Scientist: The target is a YbgC/FadM family acyl-CoA thioesterase from Chloroflexota: MGPSGAGTDQKRVVETTLRVRYAETDAMGVVYHANYFVWFEVGRGDWFRAFGQDYGEWEALGFFLPVSEAHARFHAPARYADTITVRTWIEEARSRSVTLGYEALDTDSQKRLASGWTKHICMDSEGQACRLPGDMQELLEQA

The starting minibinder is: RREFFANIKFLKSVEEVKKILKENGEIEIYIKPSDDGKDWILYILLPDGKIYEFEGDPEEAASLVSDLVFPFRLF

Predicted starting complex, target first:
């Protein structure tokens, strides 16, 4: 057992920075809730690229991670031209599934805008639930 | 404090869901497949405890939420 206290529970967090676009906002310049899930998807892709291989490479081998459940809590609005930091990490990994966690912050103020998670079930090319590929499982266990 | 059973109101269309989303900024959203796996169920939870529920096919769900909640694919 390592030393108790600070630094003993560290997750591999990836930060993605993006700027709010016109298309993501309503007439008042406020970001639609659904766009946060798009931002989370960008963060998820960046996580896999940072610590493993591009997700598309596993898909070429016939392994897919469709979303089976999603959750978001919205704390404060984002507006056109804001800069957003999305933080992404692995919340939990199992033999056939993985849950990713997300947090969206205003980059400048660090104000929390939203938090959430997505759960993914591994599927093969025939649409059947399957075990995560072994190298993917190893990657997720090191998160 | 009182025991409450949630007040669930069922929405009939994507347009009704979009209206609720536009009118309320501080909310909680939960998305899951229906019991038979053919549709998606969206819950919108308001701070006052009101809950809206919408059941939609994959195309309707996509129009409300990003493609990342579509079955099977991320792209």
């Amino acid at each position: 057992m390592g030393p108790s206290g600070a630094g003993t529970d560290q997750k591999r967090v990836v930060e993605t920075t993006l700027r709010v676009r016109y298309a993501e906002t309503d007439a008042m310049g406020v970001v639609y809730h659904a766009n946060y899930f798009v931002w989370f998807e960008v963060g998820r892709g960046d996580w896999f690229r940072a610590f493993g291989q591009d997700y598309g490479e596993w898909e070429a081998l016939g392994f897919f991670l469709p979303v089976s459940e999603a959750h978001a809590r919205f704390h404060a609005p984002a507006r056109y031209a804001d800069t957003i930091t999305v933080r992404t990490w692995i919340e939990e990994a199992r033999s056939r599934s993985v849950t990713l966690g997300y947090e969206a912050l205003d980059t400048d103020s660090q104000k929390r805008l939203a938090s959430g998670w997505t759960k993914h079930i591994c599927m093969d090319s025939e649409g059947q639930a399957c075990r995560l590929p072994g190298d993917m499982q190893e990657l997720l266990e090191q998160a | 404090r009182r025991e409450f059973f949630a007040n669930i109101k069922f929405l009939k269309s994507v347009e009704e869901v979009k209206k609720i989303l536009k009118e309320n900024g501080e909310i909680e959203i939960y998305i899951k497949p229906s019991d038979d796996g053919k549709d998606w169920i969206l819950y919108i939870l308001l701070p006052d405890g009101k809950i809206y529920e919408f059941e939609g096919d994959p195309e309707e769900a996509a129009s409300l939420v990003s493609d990342l909640v579509f079955p099977f694919r991320l792209f």

Colleague: All structures and binding outcomes here are computed predictions, not measurements.

Scientist: If built, would a candidate with E28->D, L68->F and F72->Y beat the starting binder?

Colleague: Probably not; it would fall short. The shorter D28 keeps the salt bridge to target R73 and adds a hydrogen bond to target H71. F68 presses against target V38 and E41, which leucine only grazes, and position 72 stays unengaged. These contacts don't explain the decline.

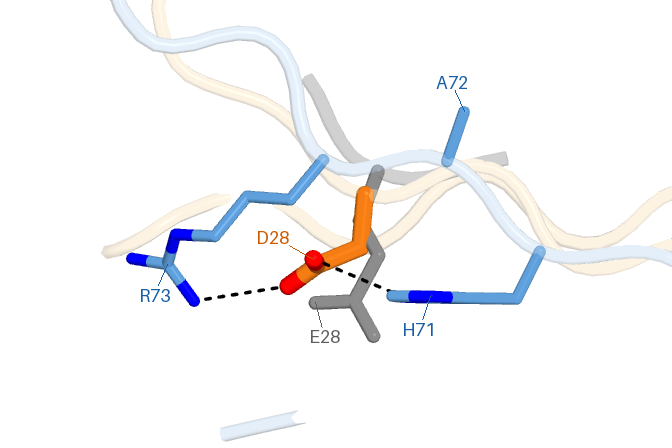
E28->D beside target H71 and R73, with the old side chain gray, the new orange and target residues blue. Here and below, any dashes link polar atoms that lie close in one sampled model; the discussion ignores those that don't recur across predictions.

Scientist: Would binding suffer with K22->Q and Y30->L?

Colleague: No, it's predicted to hold steady. L30 keeps tyrosine's contact with target W117 but loses target H71 and the hydrogen bond to target E69. Q22 only brushes target Y32. New contacts from binder K32 and P71 to target E69 and E41, respectively, may compensate.

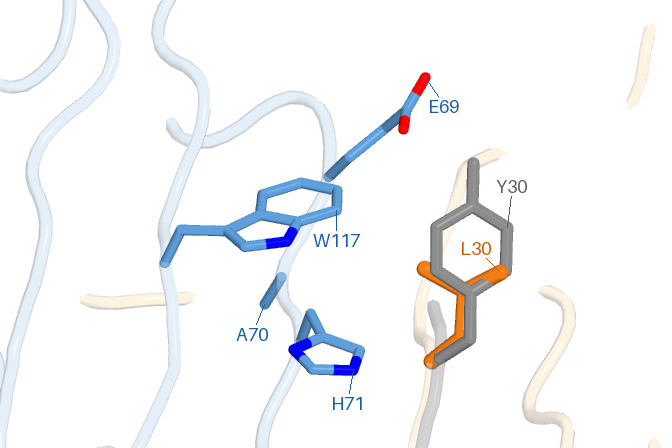
Y30->L with target E69, H71 and W117.

Scientist: Does a candidate with I29->K, L64->N and L68->M hold on more tightly?

Colleague: Seemingly not; its predicted grip loosens drastically, and no reliable binding arrangement emerges. I29 lies against target H33 and F74 and pairs its backbone with target A72. Burying a charge there could be costly, though the other swaps may contribute.

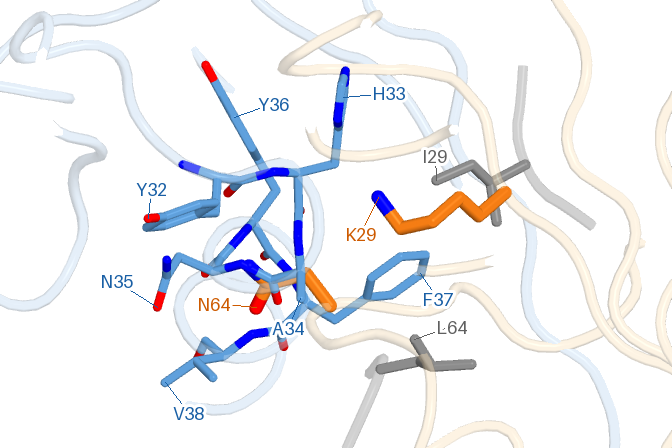
I29->K and L64->N overlaid on the earlier pose, near target H33, A34 and F37.

Scientist: Do L21->A and L64->S undermine the incumbent, our best design so far?

Colleague: Yes, severely, in the prediction, which cannot place this binder confidently. The leucines only skim target H33 and A34, so shrinking them may instead weaken the packing of the binder's own helices.

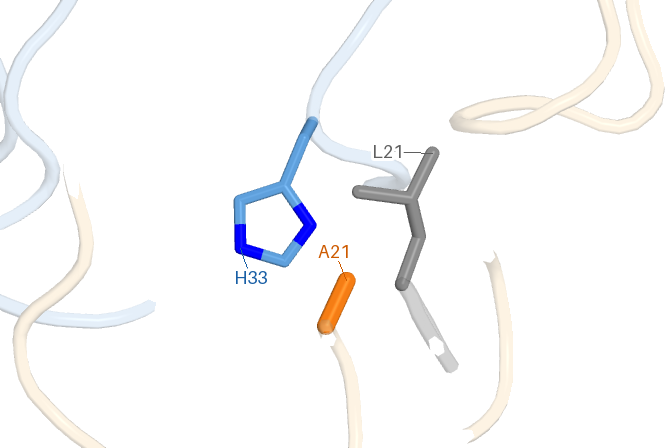
L21->A beside target H33.

Scientist: In which direction do K32->R and P33->E push binding?

Colleague: Downward, as modelled. Both positions sit at the fringe of target S68 and E69, and E33 slips away from the latter. Losing proline's rigidity or adding an acid near a target glutamate might hurt.

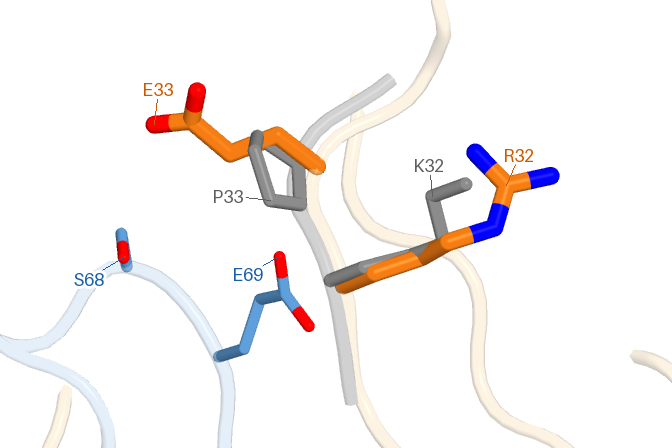
K32->R and P33->E with target S68 and E69.

Scientist: Should E28->M and F75->T go into affinity maturation?

Colleague: No; they're predicted to undermine binding. M28 rests on target H71 and R73, but being uncharged, it forfeits the salt bridge, a plausible cost. Binder W40 also loses target S68, while position 75 has no lasting contact either way.

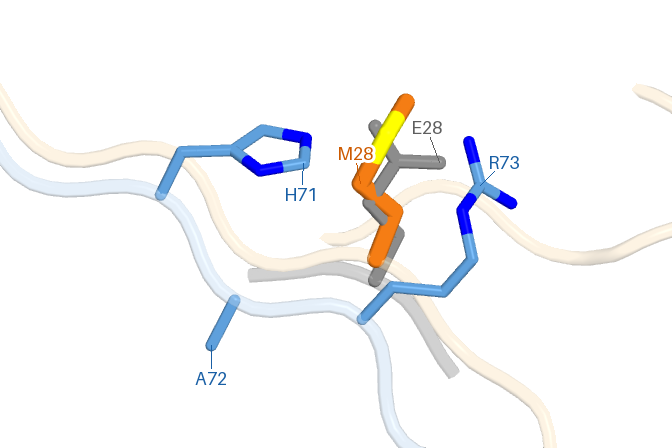
E28->M with target H71 and R73.

Scientist: Would a candidate carrying L21->M and F72->M beat the incumbent?

Colleague: Most likely, yes; predicted binding improves, and both swaps carry forward. Flexible M21 settles against target H33, which leucine hardly reaches. Neither residue at 72 engages the target steadily, so M21 offers the visible explanation, though the swaps aren't separated.

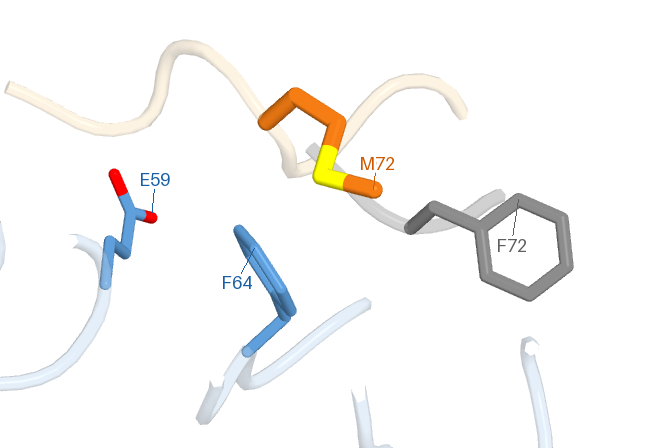
F72->M near target E59 and F64, with the old binder overlaid on the new pose.

Scientist: If I8->P and L68->V were made, would binding suffer?

Colleague: No, it's expected to improve, making this the incumbent. Position 68 trades target V67 for target F37, and binder V69 picks up target V67. The smaller valine may seat the loop better on this hydrophobic patch. Position 8 stays off the interface, but proline could help by stiffening its loop.

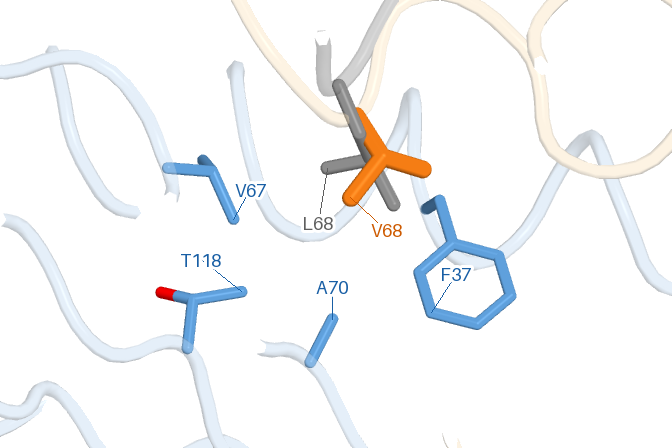
L68->V with target F37, V67 and A70.

Scientist: Do G25->L, V65->L and F75->V tighten the hold?

Colleague: Seemingly not; the modelled grip stays similar, so the incumbent remains. L25 preserves the backbone hydrogen bond to target H33 and reaches target V30 and P77. L65 keeps target F37 and adds target A34, while position 75 stays free. Extra contact brings no evident reward.

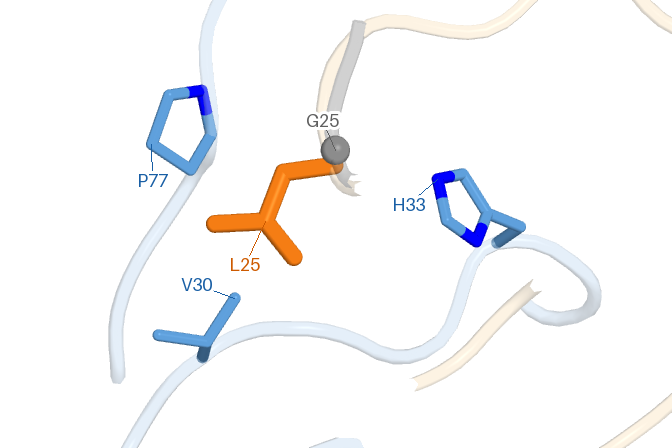
G25->L with target V30, H33 and P77.

Scientist: Do K22->F, E26->D and K32->M undermine what the incumbent does well?

Colleague: Yes, predicted binding falls sharply. F22 newly meets target D26, binder position 26 goes from grazing target F74 and H75 to a salt bridge with target R73, and position 32 stays marginal. However, binder G25 loses its hydrogen bond to target H33, and binder W40 leaves target S68. That suggests unfavorable reseating, though binder M21 gains a backbone bond to that histidine, and the drop's size is unexplained.

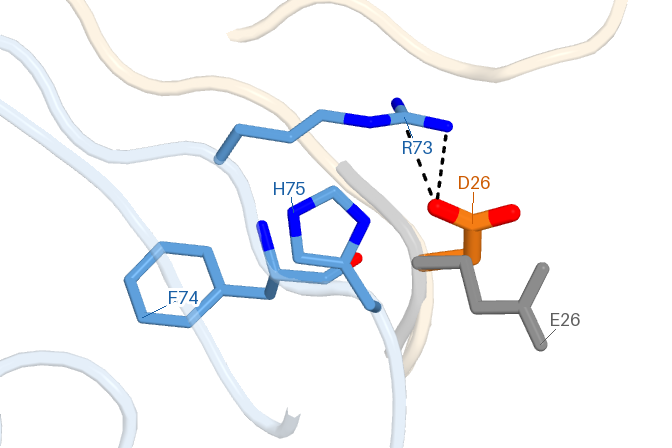
E26->D with target R73, F74 and H75.

Scientist: Which way do E26->L and I31->R move binding?

Colleague: Steeply downward in the prediction, leaving no trustworthy placement. E26 is peripheral, whereas I31 nestles against target F37 and A70, pairing backbones with the latter. A long, charged arginine probably suits that nonpolar spot poorly, though it isn't tested alone.

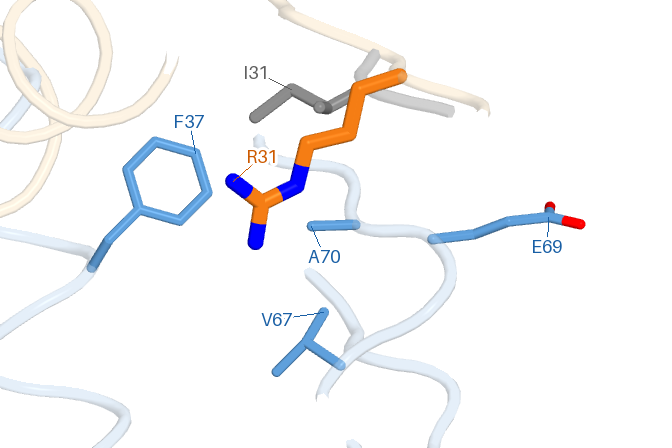
I31->R overlaid on the earlier pose, near target F37, V67 and A70.

Scientist: Do G25->K and V65->L belong in affinity maturation?

Colleague: They're optional; computed binding seems unaffected, and the incumbent stays. K25 retains the backbone bond to target H33 and adds target V30. L65 again adds target A34, while binder V69 loses target V67. Position 25 apparently works through its backbone.

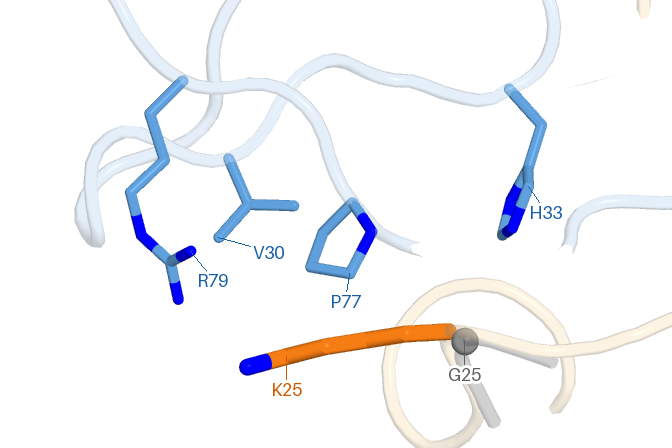
G25->K with target V30, H33 and P77.

Scientist: If built, would a candidate with F70->I, L74->F and F75->L outdo the incumbent?

Colleague: Most likely, yes; it's predicted to bind better and takes over. Binder F74 lies against target F64 and P66, where leucine merely brushes the former. An aromatic ring plausibly fits those two rings better. Binder R73 also gains a salt bridge to target E59, although binder V69 loses target V67. Positions 70 and 75 remain unengaged but might reshape the loop.

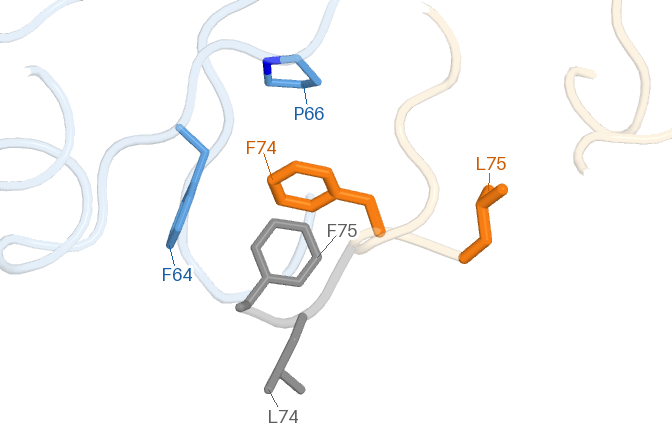
L74->F and F75->L near target F64 and P66, with the old binder overlaid on the new pose.

Scientist: Would binding suffer with K22->Q, I27->Q and L46->K?

Colleague: Yes, it's predicted to suffer badly, with no dependable pose. I27 covers target H33 and pairs backbones with target F74, so a polar replacement may hurt. K22 and L46 lack steady target contacts, and Q22 appears tolerated earlier, but a charge at 46 could disturb the binder's fold.

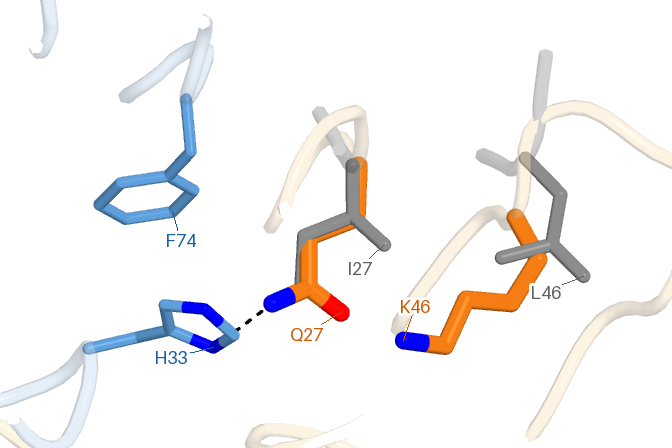
I27->Q and L46->K with target H33 and F74.

Scientist: Does a candidate with I27->Q and Y30->L grip more tightly?

Colleague: Seemingly not; its modelled grip loosens. Q27 keeps isoleucine's contacts, yet binder M21 and G25 lose their hold on target H33. L30 retains target W117, but both it and binder E28 stop packing against target H71. Since L30 appears tolerated earlier, suspicion leans toward Q27.

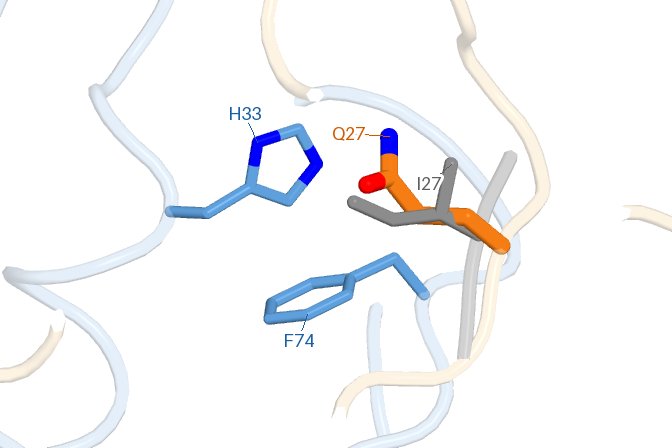
I27->Q with target H33 and F74.

Scientist: Do F4->N, M21->L and I27->Q undermine the incumbent's strengths?

Colleague: Yes, greatly, by prediction. Q27 adds a hydrogen bond to target H33 and packing against target F74, but L21 scarcely reaches that histidine and binder G25 loses its bond to it. Binder E28 and V68 lose packing against target H71 and F37, respectively. Position 4 stays unengaged. One new polar bond seemingly cannot repay these losses.

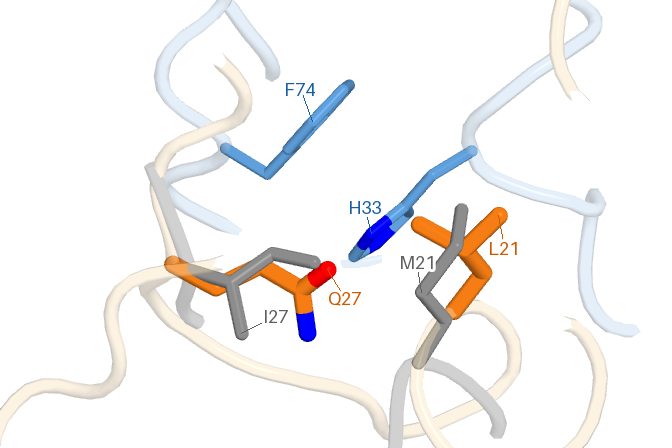
I27->Q and M21->L with target H33 and F74.

Scientist: Which design comes out best?

Colleague: The one carrying I8->P, L21->M, L68->V, F70->I, F72->M, L74->F and F75->L. It has a confidently modelled interface and is predicted to bind far better than the start: RREFFANPKFLKSVEEVKKIMKENGEIEIYIKPSDDGKDWILYILLPDGKIYEFEGDPEEAASLVSDVVIPMRFL

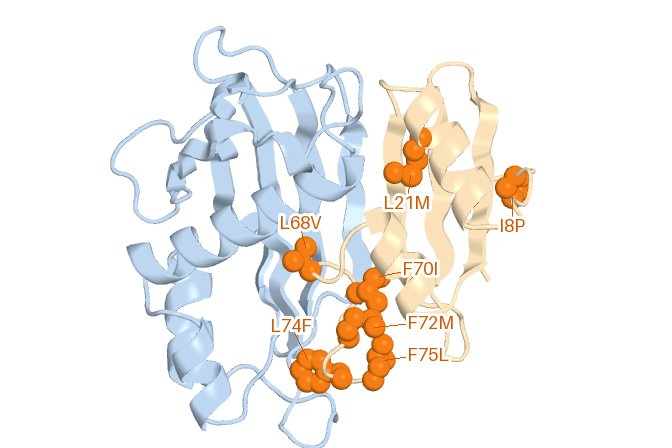
The final complex, with the target pale blue, the binder pale orange and changed side chains as orange spheres.

Scientist: What does this target want from a binder?

Colleague: The predictions favor a strand whose hydrophobic I27, I29 and I31 pair backbones with target F74, A72 and A70. Between them, glutamate at 28 meets target R73, and tyrosine or leucine at 30 covers target W117. Methionine at 21 and the backbone at 25 hold target H33. Aliphatic residues at 65, 68 and 69 gather around target F37, while the tail offers arginine at 73 to target E59 and an aromatic at 74 to target F64 and P66.

They disfavor polar or charged residues at binder 27, 29, 31, 46 and 64, alanine at 21, and losing the charge at 28. Because the swaps come in groups, each preference remains an inference.